Target, a DprA winged helix domain-containing protein from candidate division MSBL1 (possibly a single domain of it): MIDVNREERENRITEIMTKMANDLEENGPLSLTEMSKPYREENEMGPCLIAFSRLEAEGLIVQKPNGKWKISQR

Starting binder, a 118-residue nanobody numbered sequentially along its chain: QVQLQESGGGLVQAGGSLRLSCAASGYTFSIYIRGWYRQAPGKEREFVAAILRSGETNYADSVKGRFTISRDNAKNTVYLQMNSLKPEDTAVYYCAAVTRSINAEIYWGQGTQVTVSS

In silico complex, binder last:
């Protein structure tokens, strides 16, 4: 039996990870303030910061010396 | 596991100041982002401020310029300095920690009440 509330939270985090990665690819480099703006406006900073941490821990995004973030080079 | 304990809440007059503290214990080496959220009666919990391991900060628009998040790494403690308080700032304030992991999670404190009277 799947816990629907936990699954919904995880699905949203994964969705935000995808959206943040796409935003960086299309519009990057971006600061965390710029990346997080849609999520601040929608009261989703919790899931946003989780998604951000997971992207960084997986090595999918990297911070430039100027503090902005970009998709990791392949 | 990360445990968080807030302190410093109370009753204050509008225009006043208050400083909240949040001590972390447990697997604190895993913490990547520290933050503050608040919840007023009948409303959803909302973001207030965050500070990254790098020291970079982020604030809700409603508190920018009035509130300052800071930290003391030696004490595993973050602070929220709240100045120019308004009745609209009345809420339970929760500290939060986000771990650095491919399975990152958010951990919450028990909350501390801040009441701003006019």
């Amino acid at each position: 039996m799947i816990d629907v509330n936990r699954e919904e939270r995880e699905n949203r985090i994964t969705e935000i990870m995808t959206k943040m990665a796409n935003d960086l690819e299309e519009n990057g480099p971006l600061s965390l303030t710029e990346m997080s703006k849609p999520y601040r406006e929608e009261n989703e900073m919790g899931p946003c910061l989780i998604a951000f941490s997971r992207l960084e821990a997986e090595g999918l995004i990297v911070q430039k010396p100027n503090g902005k973030w970009k998709i990791s080079q392949r | 596991q990360v445990q968080l304990q807030e302190s410093g809440g109370g009753l204050v007059q509008a225009g006043g100041s208050l400083r909240l503290s949040c001590a972390a214990s447990g697997y604190t080496f895993s913490i990547y982002i520290r933050g503050w959220y608040r919840q007023a009666p009948g409303k959803e919990r909302e973001f207030v401020a965050a500070i990254l391991r790098s020291g970079e900060t982020n604030y809700a628009d409603s508190v920018k310029g009035r509130f300052t998040i800071s930290r003391d790494n030696a004490k595993n403690t973050v602070y929220l300095q709240m100045n120019s308080l308004k009745p609209e700032d009345t809420a339970v304030y929760y500290c939060a920690a986000v771990t650095r992991s491919i399975n990152a999670e958010i951990y919450w404190g028990q909350g501390t009440q801040v009441t701003v009277s006019s």

The site was mostly helical. The nanobody's CDR3 lay along the target helix running from Leu49 to Glu58, part of which CDR1 also touched. CDR2 met target Leu32 and Thr33, while the framework reached target Asn43, Met45 and Gly46. Every structure and outcome described here was computed, and none was measured. Each mutant was compared with the parent sequence, meaning the best design up to that point.

## Mutant 1

Tyr32→Leu in CDR1, Asn58→Ala in CDR2 and Ala104→Phe in CDR3 together lowered predicted affinity sharply. The binder's Tyr32 had rested against target Phe52, Ser53 and Glu56, whereas leucine only grazed Ser53. Alanine at 58 touched target Leu32 but could not keep the hydrogen bond to Thr33. Phenylalanine at 104 lay against target Ser53, Arg54 and Ala57, without the former backbone hydrogen bond to Arg54.

CDR2 gained contacts with target Leu32 and Trp69, but CDR3 lost its holds on Leu49, Ser53 and Glu56. The large ring may have displaced that loop, although no substitution could be blamed individually.

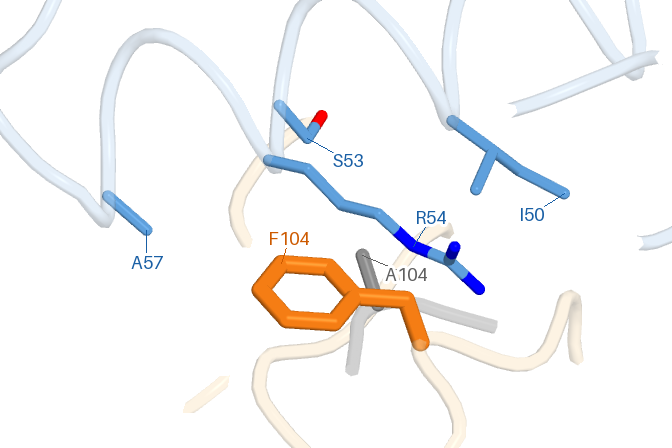
Binder Ala104→Phe beside target Ile50, Ser53, Arg54 and Ala57, with the old side chain gray, the new one orange and target residues blue. The close-ups each come from a single predicted structure, whose polar contacts are dashed; the text goes by what most predictions agree on, which may be fewer bonds.

## Mutant 2

Tyr32→Phe alone was predicted to be harmless. The ring still met target Phe52, Ser53 and Glu56, and now also Trp69, so the hydroxyl appeared dispensable. Elsewhere, binder Glu56 gained contacts with target Leu32, while binder Glu105 came near the like charge of target Glu10. The parent sequence was kept.

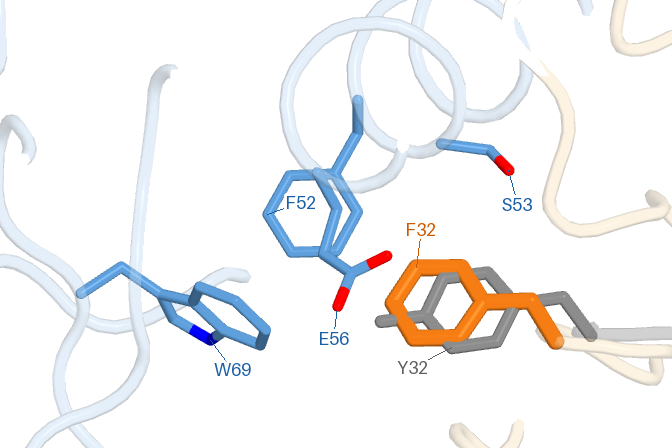
Binder Tyr32→Phe with target Phe52, Ser53, Glu56 and Trp69.

## Mutant 3

The combination of Tyr32→Arg, Ile33→Leu and Thr99→Asn was strongly disfavored by the calculation. Arginine formed a salt bridge with target Glu56 but gave up the ring's contacts with Phe52 and Ser53. Binder Arg100 lost its own bridge to that glutamate, so one ion pair had merely replaced another. Leucine at 33 still touched target Leu49, and asparagine at 99 kept the backbone hydrogen bond to target Ser53. The source of the penalty remained unresolved.

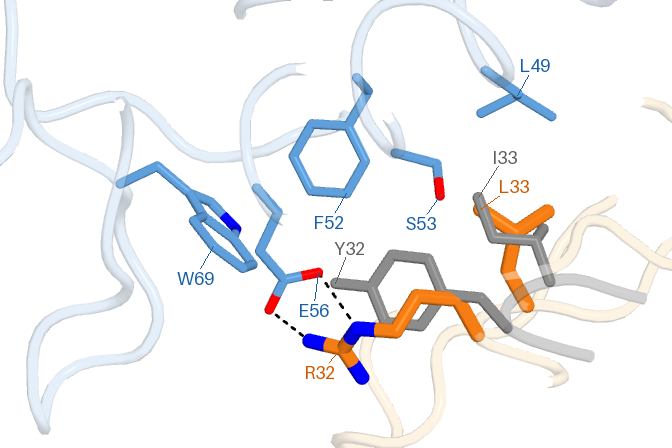
Binder Tyr32→Arg and Ile33→Leu with target Leu49, Phe52, Ser53, Glu56 and Trp69.

## Mutant 4

With Ile106→Glu in CDR3, predicted affinity rose. Isoleucine had touched only target Ile50. Glutamate preserved that contact and added a salt bridge to target Arg9. Its methylene groups can lie on a nonpolar surface while its carboxylate reaches a nearby positive charge, which plausibly explained the gain. This mutant became the parent sequence.

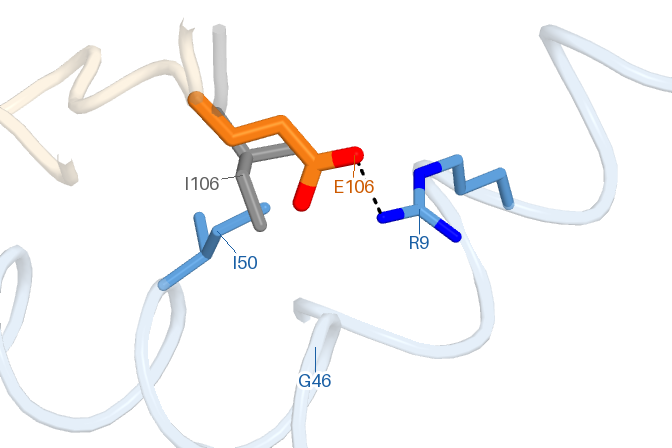
Binder Ile106→Glu with target Arg9, Gly46 and Ile50.

## Mutant 5

Tyr32→Phe, now on the Glu106 background, again left predicted affinity about level. Both rings covered target Phe52, Ser53 and Glu56. A new hydrogen bond between binder Glu56 and target Trp69 brought no clear advantage, and tyrosine stayed.

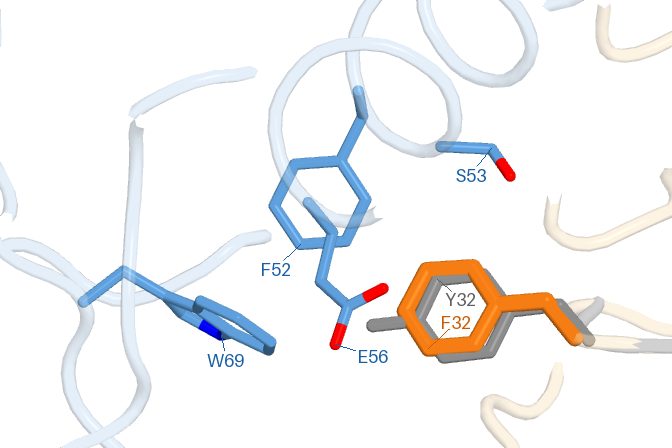
Binder Tyr32→Phe next to target Phe52, Ser53, Glu56 and Trp69.

## Mutant 6

Leu52→Ala and Ser54→Ala in CDR2, combined with Ala104→Leu, were predicted to be very harmful. The complex could not be modelled with confidence, so the new contacts were unknown. In the parent sequence, Leu52 had covered target Leu32 and Phe52, Ser54 had had no stable partner, and the Ala104 backbone had bonded to target Arg54. Lost hydrophobic surface at 52 and crowding at 104 were both possible causes.

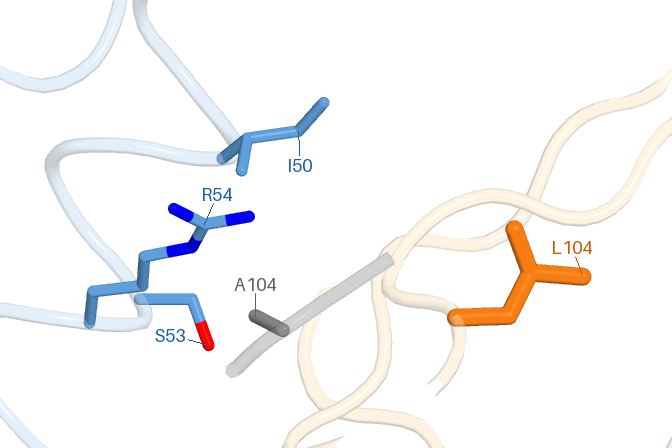
Binder Ala104→Leu, overlaid on the parent sequence's pose, with target Ile50, Ser53 and Arg54.

## Mutant 7

Glu106→Met was neither superior nor inferior by the score. The salt bridge to target Arg9 disappeared, but methionine kept the contact with Ile50 and extended to Gly46. Extra packing may have made up for the ion pair, which suggested that a long, flexible side chain suited this position with or without a charge. Glutamate was retained.

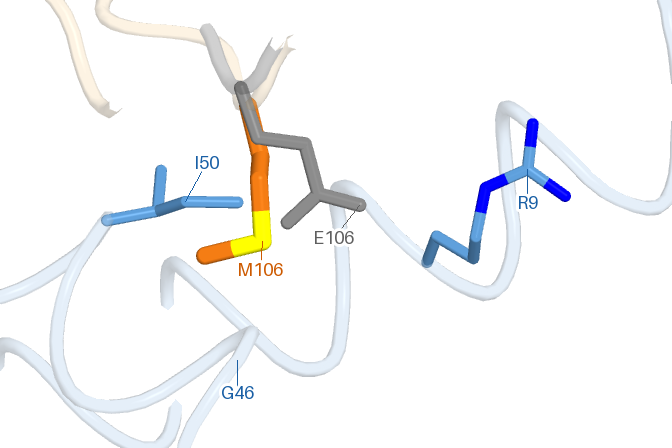
Binder Glu106→Met with target Arg9, Gly46 and Ile50.

## Mutant 8

The calculation was indifferent to Ser54→His. Serine had made no lasting contact, and the larger histidine only brushed target Gln63. This CDR2 position seemed to lie at the rim of the interface, and the substitution was not adopted.

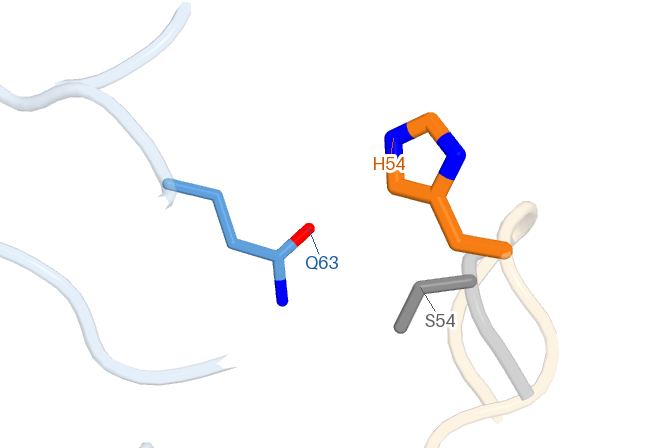
Binder Ser54→His near target Gln63.

## Mutant 9

Predicted affinity fell steeply with Ile33→Leu, Ile102→Val and Ala104→Phe. No reliable binding geometry emerged. The two original isoleucines had supplied nonpolar contacts, Ile33 with target Leu49 and Ile102 with target Ala57 and Glu58. Every mutant with a bulky residue at 104 had now fared badly, consistent with little room where that backbone approached target Arg54. Each had also carried other substitutions, however.

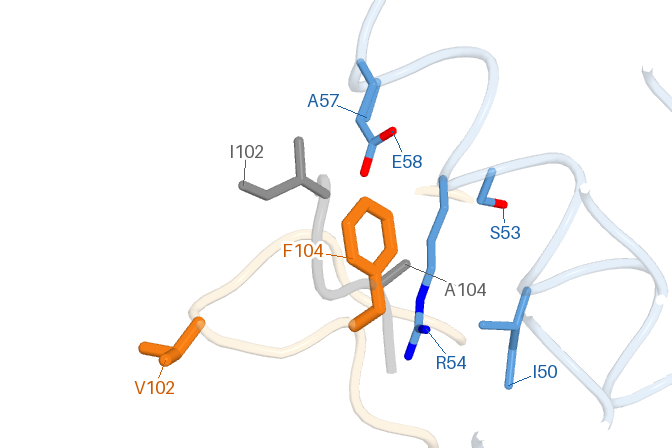
Binder Ala104→Phe and Ile102→Val with target Ile50, Ser53, Arg54, Ala57 and Glu58.

## Mutant 10

A mutant carrying Leu52→Trp, Glu56→Gly and Ile102→Leu was far inferior by the score. Tryptophan kept leucine's contacts with target Leu32 and Phe52 and added Leu49. Binder Glu56 had lightly touched target Leu32, Thr33, Gln63 and Trp69, while glycine only skimmed Leu32. Leucine at 102 met target Ala57 and Glu58 as before.

Binder Asn58 also lost its hydrogen bond to target Thr33. A bulky ring near a flexible glycine may have unsettled CDR2, but their effects were not separated.

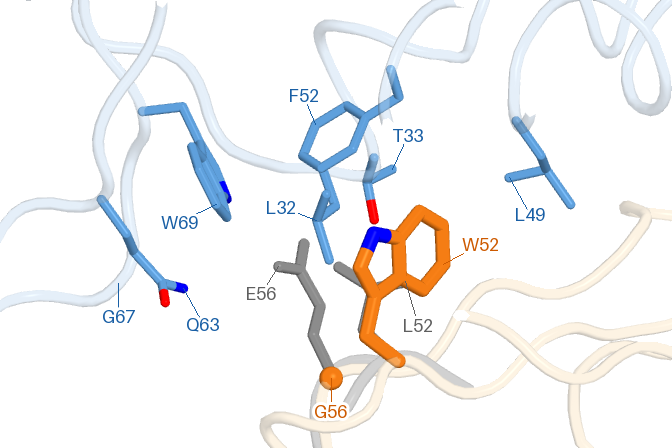
Binder Leu52→Trp and Glu56→Gly with target Leu32, Thr33, Leu49, Phe52, Gln63, Gly67 and Trp69.

## Mutant 11

Asn58→Glu, Ser101→Tyr and Ile102→Leu were heavily disfavored as a set in the calculation. Asparagine had hydrogen-bonded to target Thr33 and Ser36. Glutamate lost Ser36 but bonded to both the side chain and backbone of Thr33, lay against Leu32 and paired with Arg40. In CDR3, tyrosine at 101 made only glancing contact, much as serine had, and leucine at 102 kept target Glu58 but lost Ala57. These contacts did not readily explain so large a drop.

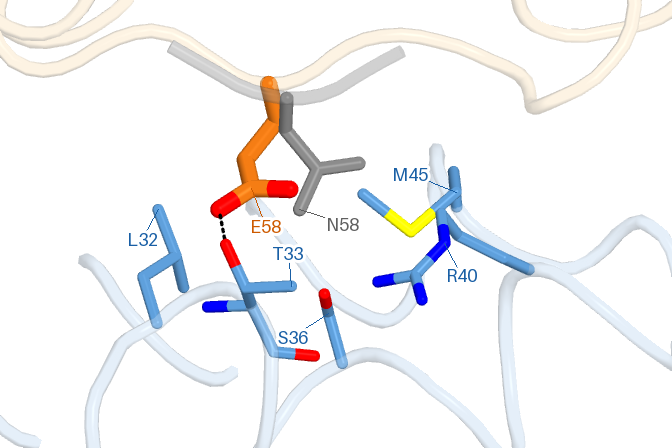
Binder Asn58→Glu with target Leu32, Thr33, Ser36, Arg40 and Met45.

## Mutant 12

Three CDR3 substitutions, Val98→Leu, Thr99→Ala and Glu106→Leu, caused a large fall in predicted affinity. Leucine at 98 added target Ser53 to valine's contacts with Leu49 and Ile50. Position 99 lost its backbone hydrogen bond to target Ser53, and position 106 kept Ile50 but lost the bridge to Arg9. Binder Ile102 gained a backbone hydrogen bond to target Arg54.

Since methionine had managed without the Arg9 bridge, that loss alone was an unlikely explanation. The loop may instead have sat differently on the helix.

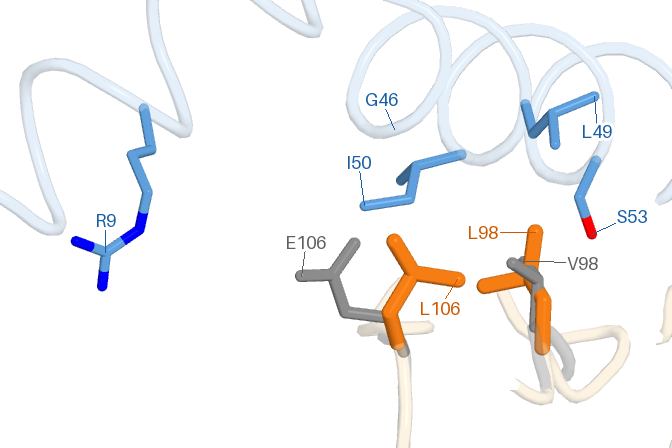
Binder Val98→Leu and Glu106→Leu with target Arg9, Gly46, Leu49, Ile50 and Ser53.

## Mutant 13

Tyr32→Gln made little difference to predicted affinity. Glutamine only brushed target Phe52, Ser53 and Glu56, where the ring had packed. Meanwhile, the binder Thr57 backbone bonded to target Thr33, and binder Arg100 touched target Ala57. Either the ring contributed little or these new contacts compensated. The parent sequence was unchanged.

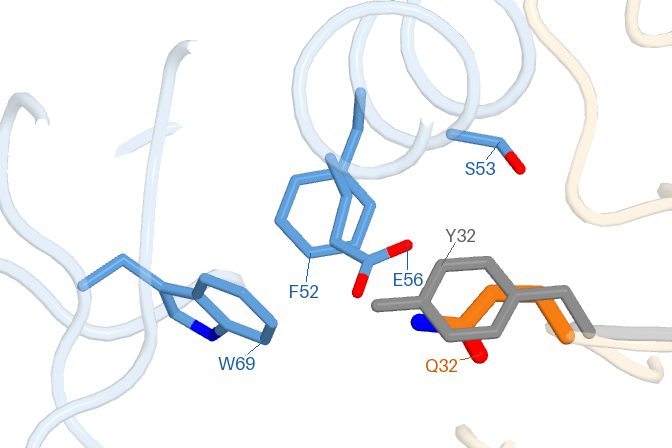
Binder Tyr32→Gln with target Phe52, Ser53, Glu56 and Trp69.

## Mutant 14

Asn58→Asp was favored by the calculation. Aspartate, nearly the same shape as asparagine, kept the hydrogen bonds to target Thr33 and Ser36. It also settled against Leu32 and Thr33 and formed a salt bridge with Arg40. Nearby, binder Glu56 gained hydrogen bonds to target Gln63 and Trp69. The gain probably reflected a closer fit of CDR2, with the charge as one contributor. Asp58 joined Glu106 in the parent sequence.

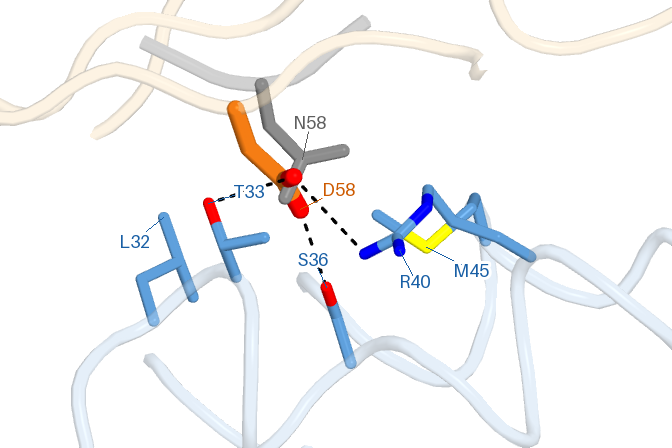
Binder Asn58→Asp with target Leu32, Thr33, Ser36, Arg40 and Met45.

## Mutant 15

Ser101→Ala was predicted to be neutral. Both small side chains made only marginal contact with target Ser53, Arg54 and Ala57, so the hydroxyl seemed to do little. Serine remained in place.

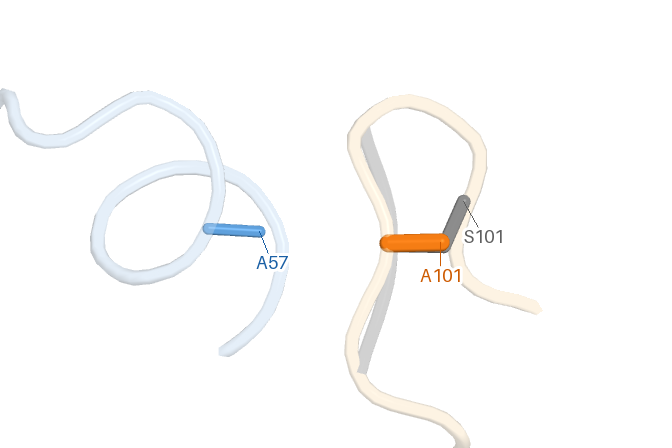
Binder Ser101→Ala near target Ala57.

## Mutant 16

After Asp58→Thr, predicted affinity held roughly steady. Threonine lost the hydrogen bond to target Ser36 and the bridge to Arg40, yet kept the packing on Leu32 and Thr33 and the hydrogen bond to Thr33. The charge was therefore not essential, and a compact polar residue fitting this corner appeared sufficient. Aspartate was kept.

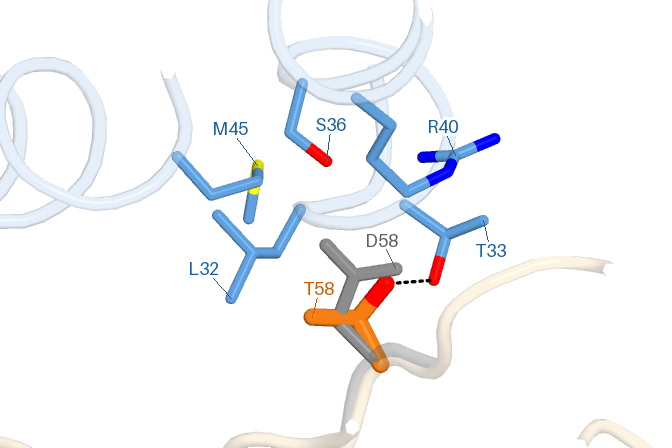
Binder Asp58→Thr with target Leu32, Thr33, Ser36, Arg40 and Met45.

## Mutant 17

Together, Tyr32→Leu, Arg34→Met and Arg100→Tyr were predicted to be helpful. Leucine at 32 gave up the ring's contacts with target Phe52, Ser53 and Glu56, and neither residue at 34 touched the target consistently. Tyrosine at 100 replaced the salt bridge to target Glu56 with packing against Glu56 and Ala57. Binder Arg53, in CDR2, took over as that glutamate's partner.

The binder thus appeared to gain aromatic contact in CDR3 while still pairing the target's charge, though none of these substitutions was tested alone. The result also showed that leucine at 32, present in mutant 1, was not harmful in every setting. All three were carried forward.

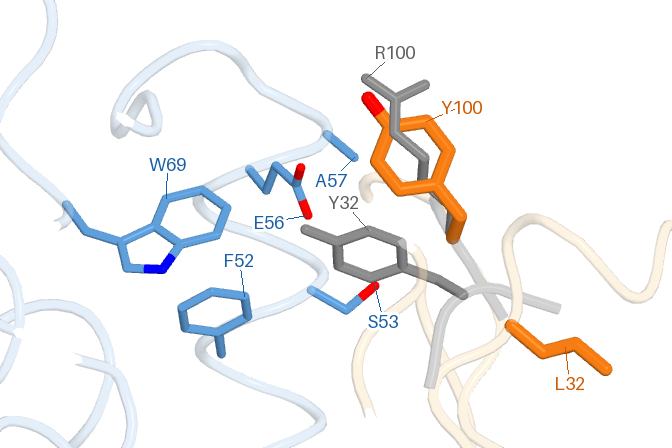
Binder Arg100→Tyr and Tyr32→Leu with target Phe52, Ser53, Glu56, Ala57 and Trp69.

## The resulting design

Mutant 17 was the best design overall: QVQLQESGGGLVQAGGSLRLSCAASGYTFSILIMGWYRQAPGKEREFVAAILRSGETDYADSVKGRFTISRDNAKNTVYLQMNSLKPEDTAVYYCAAVTYSINAEEYWGQGTQVTVSS

It differed from the starting binder by Tyr32→Leu, Arg34→Met, Asn58→Asp, Arg100→Tyr and Ile106→Glu. It was far superior to the start by the score, and its interface was modelled with confidence.

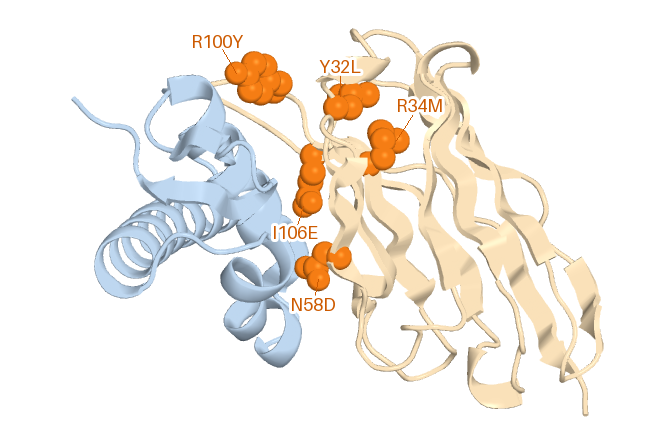
The whole final complex, with the target pale blue, the binder pale orange and side chains that differ from the start as orange spheres.

## What the predictions favored

The predictions favored a nonpolar center, with binder Ile33 and Val98 on target Leu49 and Ile50, and binder Leu52 on target Leu32, Phe52 and Trp69. Along the helix, the backbones of binder Thr99 and Ala104 bonded to target Ser53 and Arg54, while binder Tyr100 and Ile102 covered target Glu56 to Glu58. In the framework, which was never varied, Tyr37 and Arg45 bonded to target Gly46 and Asn43, and Phe47 rested on target Arg40 and Met45.

Around that center, the calculation preferred a compact polar residue at binder position 58, aspartate or threonine, against target Leu32 and Thr33. At 106 it accepted long, flexible glutamate or methionine over target Ile50. Acids at these positions paired with target Arg40 and Arg9, but neither bridge was indispensable. The final model also placed binder Arg53 opposite target Glu56, and binder Glu56 in hydrogen bonds with target Leu32, Gln63 and Trp69. Binder positions 32, 54 and 101 tolerated the single substitutions tried.

The predictions argued against bulk at binder position 104, glycine at 56, and replacing Ile33, Leu52, Val98, Thr99 or Ile102, even with similar residues. These warnings came only from combined substitutions, so they marked positions to treat cautiously without establishing the cost of any one change.